Mutating a minibinder against a peptidyl-prolyl cis-trans isomerase

The surface in question was a patch of strands and neighboring loops on a peptidyl-prolyl cis-trans isomerase from the Bacteroidota/Chlorobiota group. It mixed exposed hydrophobic side chains with charges of both signs. The binder was a 63-residue helical miniprotein. All the structures and outcomes here were computed, and none was checked by experiment.

Target sequence, possibly one domain of the full protein: MTSKLRYFFSLTALLLLSGYFTACSDGFTFRPPDFSLVPEPFDISNITPVTTPEGLAIYVVQEGEAFLGPVTARDRVLVRYTLRLEDGTIEDSSYRERNPDPIRFGLSDVIRGFREGMIGMVEGEKRVVIVPPSLGYANQPGHRLGSQTLRYDIELVAILD

Starting binder: MRREDYDSYEEYLYDLMVYVIRKEYREAKAKGEKLPFPENFEEWKKLSEEEKEIYKRAYELFK

This is the structural model for those sequences.
Amino acid sequence: MTSKLRYFFSLTALLLLSGYFTACSDGFTFRPPDFSLVPEPFDISNITPVTTPEGLAIYVVQEGEAFLGPVTARDRVLVRYTLRLEDGTIEDSSYRERNPDPIRFGLSDVIRGFREGMIGMVEGEKRVVIVPPSLGYANQPGHRLGSQTLRYDIELVAILD
Amino acid sequence: MRREDYDSYEEYLYDLMVYVIRKEYREAKAKGEKLPFPENFEEWKKLSEEEKEIYKRAYELFK
């Protein structure tokens, strides 16, 4: 598989992890992504979130190194993340296909809620970001996740430039 | 860090080297000192091959 094709799937998976995974379960099966290395969800039971004016709920699970940050919308980053639905279903993860390495992306390439939930992070920080549909996929007509509240568990590994 | 996320081996290597020294870089930046590494890949590309080799050798010793 070429690097462009794998890169396309990585970035597109944030936007196009489609209904194939869930919509096809009733009568036939295709092979879903391998999520066997995906960590357990971060524990947020004792954390009071910060709510943004746009409707994000942000739980800081682990503090980072204040010297290196904050992340801005212009930055490229190395992150580990997992996207879950309210029912706990894993929709996407950087750990897919048993790969524990962080993934590189630019904040301009992701949905608004993921981008805005990461702004302000410093290296080493872990967050849970709860994204309402308006900051997720509701603005993409017909998108399978258009009505979904999304949960991102995020570890910021590095800010690249 | 994933090689397949990069079209260029040189950019991949640059990001690997930056990652290894991120703590030293953050400390220098916080103190207002001269940064120990080219600020981004565009500045890295301006280096001579001799200069690049010095950084590559240092990376191999500390990775």

Each step made one or two mutations in the reference, meaning the best design up to that point, and was compared with it. The first reference was the starting binder, which could not be placed on the target with confidence.

Step 1. R2P/Y6N was computed to be unfavorable. Both positions lay in the binder's N-terminal loop, where proline removed a positive charge and restricted the backbone, and asparagine replaced an aromatic ring with a small amide. Neither version had a dependable pose, so the loss could not be traced to a contact or to either mutation. The pair was dropped.

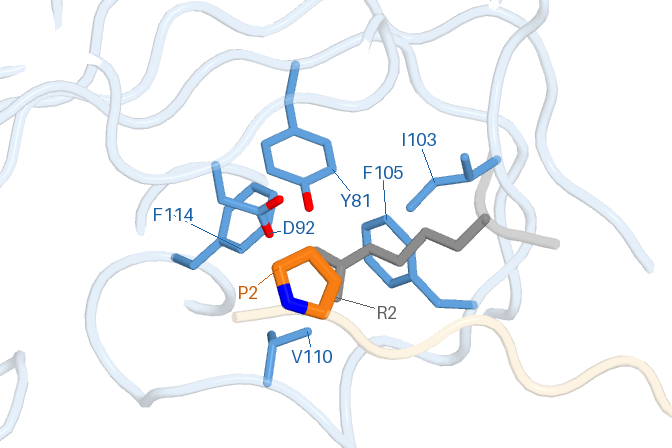
R2P with the old binder laid onto the new pose, showing the old side chain in gray, the new one in orange and target residues, including Ile103, Phe105 and Val110, in blue. Here and below, any dashes link polar atoms that lie close in one sampled model; the text goes by what most predictions agree on, which may be fewer bonds.

Step 2. D5E had essentially no predicted effect. It kept the negative charge in the same loop and lengthened the side chain by one methylene. Unlike the start, this variant could be placed: Glu5 rested against the target's Ile103 and made hydrogen bonds with Arg104 that involved the backbone of each residue. Those contacts did not amount to an overall gain, and the reference kept Asp5.

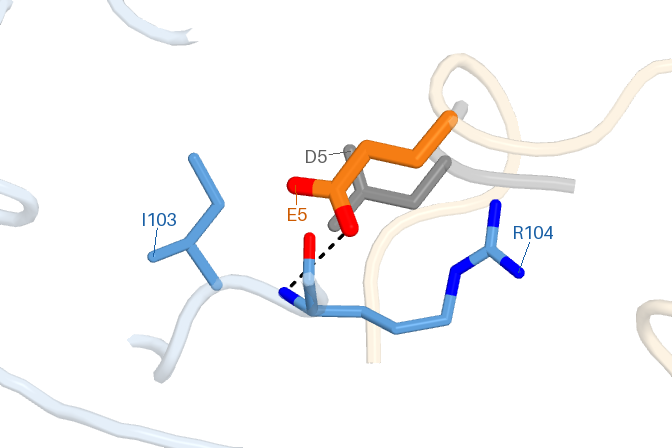
D5E beside the target's Ile103 and Arg104.

Step 3. R2N/E11K was expected to give a weaker binder. It neutralized the loop arginine and turned an acid in helix 1 into a base. The binder's position on the target was uncertain before and after, leaving no contacts to explain the result. Both mutations were discarded.

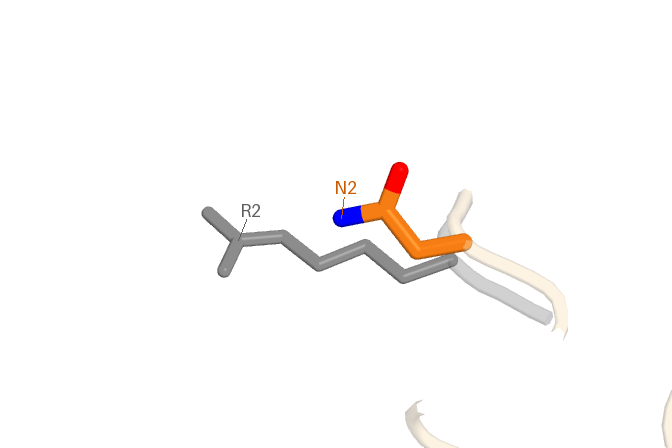
R2N with the old binder laid onto the new pose, where no target residue is near enough to draw.

Step 4. For Y59H, the predicted effect was negative. This mutation in helix 3 exchanged a phenol for the smaller, more polar imidazole. The variant had no reliable docking arrangement, so there was no interface to interpret, and Tyr59 stayed.

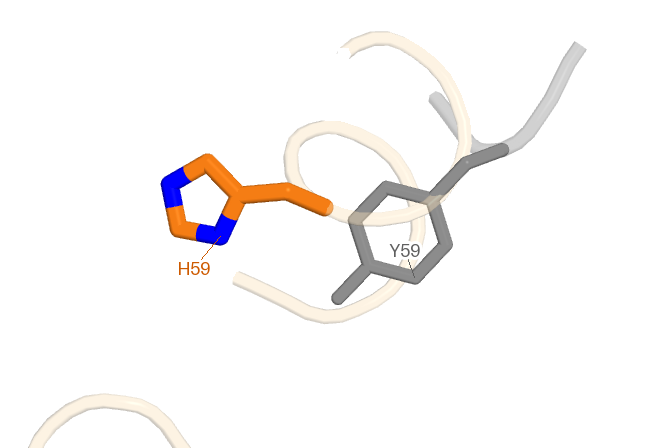
Y59H, with the old binder superposed on the new pose and no target residue within drawing range.

Step 5. The M1S/D15S variant was predicted to bind more weakly. Small serines replaced the hydrophobic first residue and a carboxylate in helix 1. The pose remained unresolved, and the two changes could not be separated. Neither was kept.

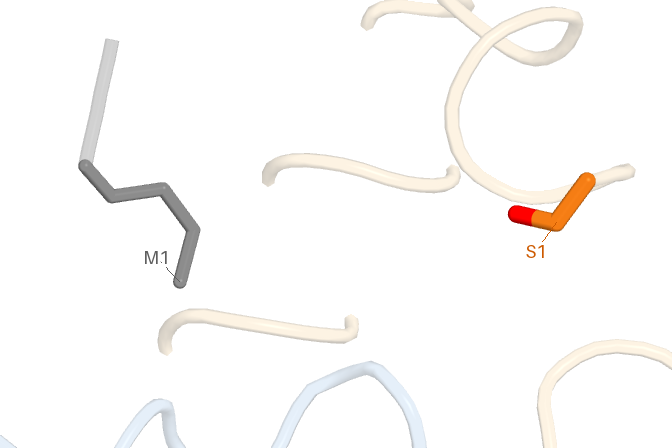
M1S after overlaying the old binder on the new pose, with no target residue close by.

Step 6. R22E was computed to be unfavorable. It reversed a charge in helix 1 and shortened the side chain, which would change the partners that position could pair with. Without a trustworthy pose, however, no particular repulsion could be blamed. Arg22 was retained.

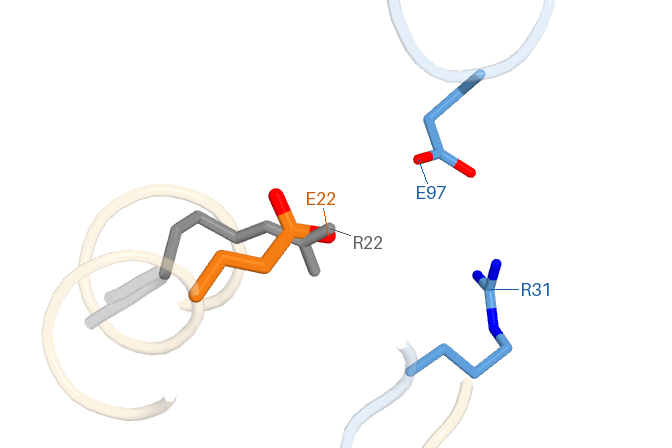
R22E and the target's Arg31 and Glu97, with the old binder laid onto the new pose.

Step 7. With D5A, the design was expected to be a weaker binder. Alanine removed the loop's carboxylate, and the variant found no well-defined place on the target. Since glutamate had been tolerated in step 2, the charge or its hydrogen bonding may have mattered here. The reference did not change.

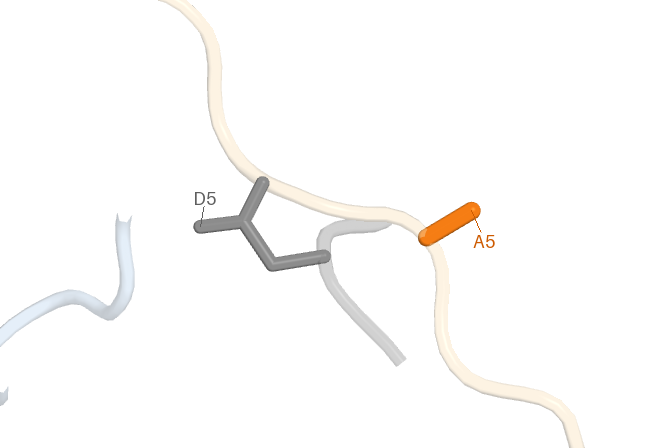
D5A in an overlay of the old binder on the new pose, too far from the target for any of its residues to be drawn.

Step 8. The predicted effect of R22I was negative. Isoleucine put a short, branched hydrocarbon in place of a long, charged side chain, and the pose was again uncertain. Both an acid and a hydrophobe had now fared worse than arginine, which suggested that this helix 1 position needed its positive charge, its reach or both. The mutation was dropped.

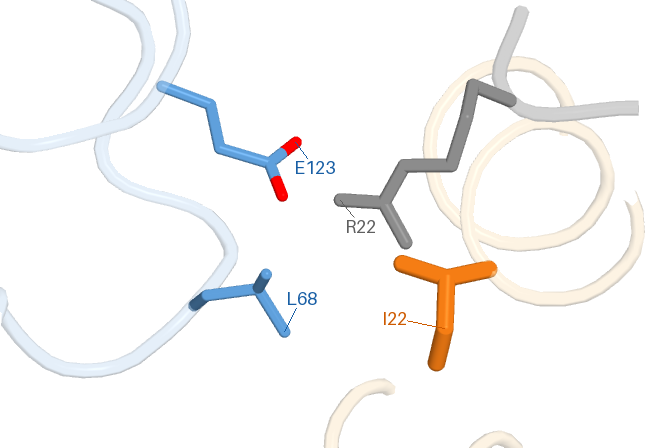
R22I near the target's Leu68 and Glu123, with the old binder superposed on the new pose.

Step 9. M1L/D15N was predicted to bind more weakly. These were gentler changes than those of step 5: leucine kept the first residue hydrophobic, and asparagine kept roughly the shape of aspartate. No dependable pose emerged. Both pairs had removed the charge on Asp15, a possible common cause, but both had also replaced Met1. The starting binder remained the reference.

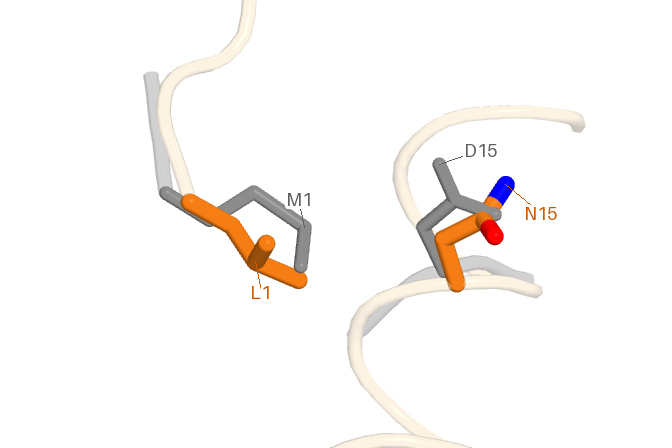
M1L/D15N, with the old binder laid onto the new pose and no target residue near enough to show.

Step 10. W44F was computed to be favorable. It put a smaller aromatic ring in helix 2, and the binder now took up a defined pose, although Phe44 itself made no consistent contact with the target. The benefit was presumably indirect, perhaps through the way the helices packed together. In this pose, the binder's Arg2 lay against the target's Ile103 and hydrogen-bonded to the backbone of Asp101. The binder's Asp5 engaged Arg104, and its Asp15 formed a salt bridge with Arg76. Further along helix 1, Lys23 and Glu27 rested on the target's Leu68 and Phe67, respectively. The W44F design became the reference.

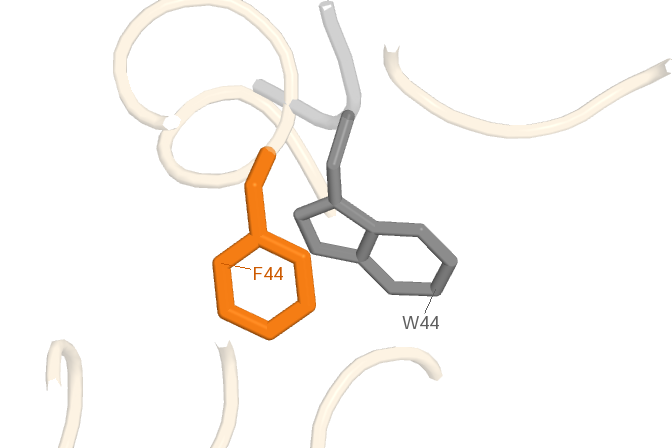
W44F, with no target residue close enough to be drawn.

Step 11. D5E, now alongside Phe44, was computed to be about neutral. Asp5 had leaned on the target's Arg104 and shared backbone-mediated hydrogen bonds with it. Glu5 kept that bonding but packed against Ile103 instead, while the binder's Arg2 lost its own contact with Ile103. One contact seemed simply to have replaced another, and the mutation was not adopted.

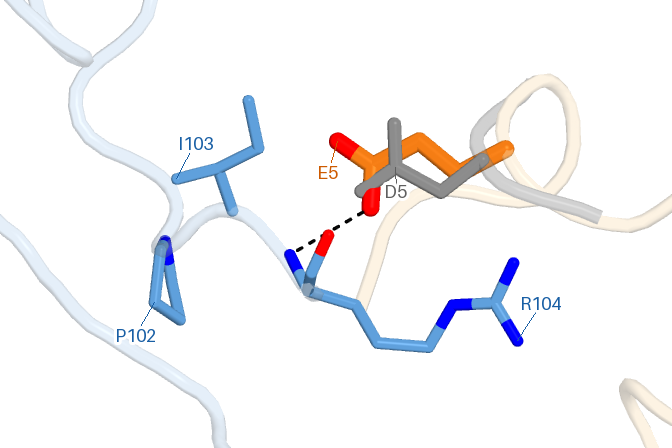
D5E with the target's Pro102, Ile103 and Arg104.

Step 12. Y59H/K63Y was expected to be a weaker binder than the reference. Neither Tyr59 in helix 3 nor Lys63 at the C-terminus had been in regular contact with the target, yet changing them left the pose uncertain. No direct contact at either position explained this, and the cost could not be assigned to one mutation. Both were discarded.

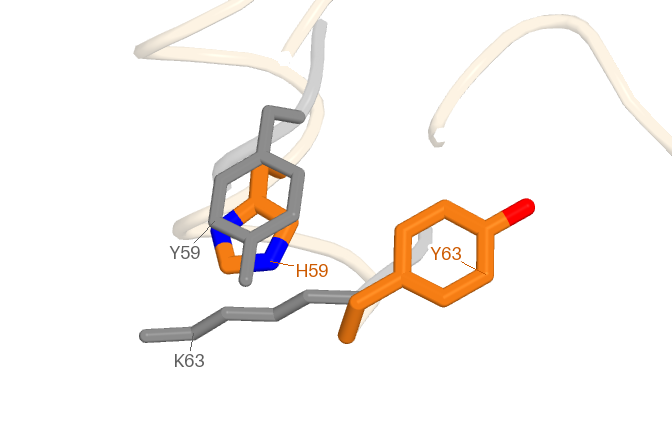
Y59H/K63Y, with no target residue in drawing range.

Step 13. For D5E/K23E, the predicted effect was negative. Glu5 made the same contacts with the target's Ile103 and Arg104 as in step 11, where it had been neutral, so the comparison pointed to K23E. Lys23 in helix 1 had packed against the target's Leu68, whereas Glu23 only grazed Phe67 and Leu68. Lysine's long hydrocarbon stem probably covered that hydrophobic spot better than a shorter side chain ending in a carboxylate. The reference was unchanged.

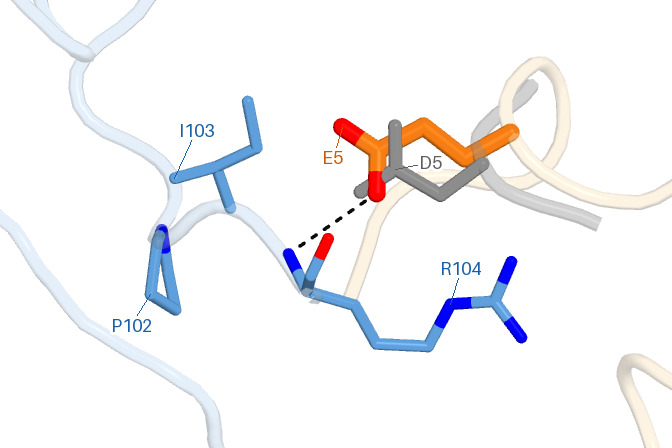
D5E next to Pro102, Ile103 and Arg104 of the target.

Step 14. Y14G/E27P was predicted to bind far more weakly. Glu27 had rested on the target's Phe67, Tyr14 had made no persistent contact, and the variant could no longer be placed reliably. Both mutations fell in helix 1. Glycine makes a helix more flexible, and proline lacks the backbone NH needed for helical hydrogen bonding, so damage to the helix was a likely cause, though the share of each was unknown. Neither was carried forward.

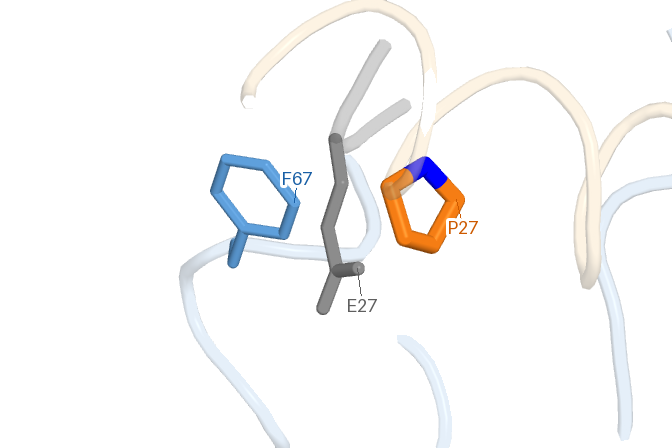
E27P and the target's Phe67, with the variant laid onto the earlier design's pose.

Step 15. D5E/Y59H was computed to be strongly favorable, and the pose shifted. Where Asp5 had engaged the target's Arg104, Glu5 formed a salt bridge with Arg96. Tyr59 had made no lasting contact, but His59 hydrogen-bonded to the target's Asp101, a good partner for an imidazole. The binder's Met1 gained a backbone hydrogen bond to Asp101 and packed on Pro102, while its Arg2 left Asp101 and Ile103 to bond with the backbone of Arg96. The salt bridge from the binder's Asp15 to Arg76 was lost. This variant differed from that of step 11 only by His59, so histidine made the difference in this setting. It had been unfavorable in steps 4 and 12, both with Asp5, which suggested that it depended on Glu5, although it was never tried with Phe44 alone. Both mutations entered the reference.

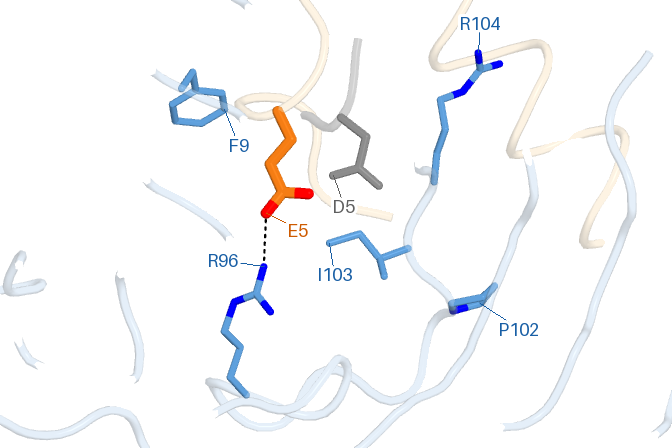
D5E with target residues including Arg96, Pro102, Ile103 and Arg104.

Step 16. I21V/L61K was expected to be a much weaker binder. Neither Ile21 in helix 1 nor Leu61 in helix 3 had consistently touched the target, but the variant lost its well-defined pose. Trimming one hydrophobic side chain and putting a charge in place of another may have disturbed the binder's own packing. The individual effects were not separated, and both mutations were rejected.

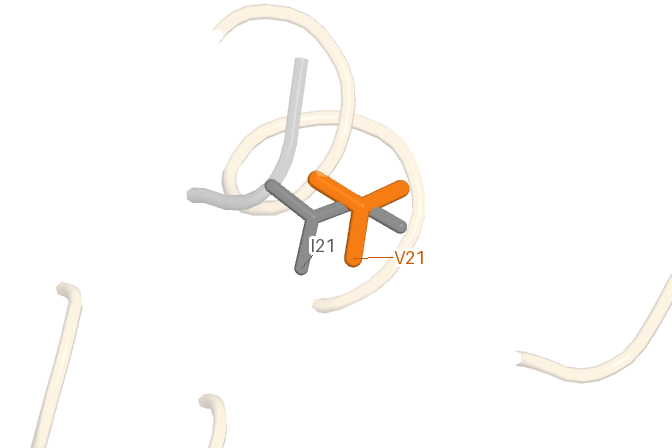
I21V with the variant laid onto the earlier design's pose, and no target residue near enough to draw.

The best design overall was that of step 15, carrying D5E/W44F/Y59H. It had a confidently modelled interface and was predicted to bind far more tightly than the start.

Final binder: MRREEYDSYEEYLYDLMVYVIRKEYREAKAKGEKLPFPENFEEFKKLSEEEKEIYKRAHELFK

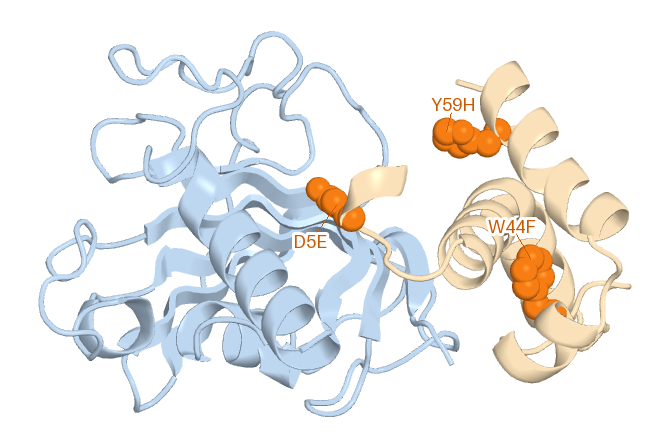
The whole final complex, with the target in pale blue, the binder in pale orange and the side chains that differ from the start as orange spheres.

The predictions favored a binder that laid helix 1 across the target's strands, matching hydrophobic patches and charges in turn. The binder's Val18 supplied a compact hydrophobe for the target's Leu78 and Leu160. Its Tyr19 supplied a ring that packed on Arg80, Pro102 and Val157, with a hydrogen bond to Arg80. An acid at binder position 15 paired with Arg104, and the binder's Tyr6 packed on that same arginine. Long basic side chains suited positions 22 and 26, where both arginines formed salt bridges with the target's Glu123 and reached the backbone of Ile159 and Val157, respectively. The binder's Lys29 and Ala30 covered the Phe67 and Leu68 patch, while its Tyr14 and the backbone of Phe41 hydrogen-bonded to the target's Asp161. Most of these roles were read from the final model and not from single mutations.

At the target loop running from Ser94 to Pro102, the predictions favored Glu5 opposite Arg96 together with His59 opposite Asp101, supported by the binder's Met1 and Arg2. Arg2 also sat close to the like charge of Arg96, but neither variant that replaced it, both made on the starting binder, fared better. Away from the interface, phenylalanine was preferred to tryptophan at position 44. The predictions argued against removing the charges at binder positions 5 and 22 and against an acid at 23. With less certainty, because the mutations came in pairs, they also argued against neutralizing Asp15, putting glycine or proline into helix 1, and shrinking or charging the hydrophobic residues at 21 and 61.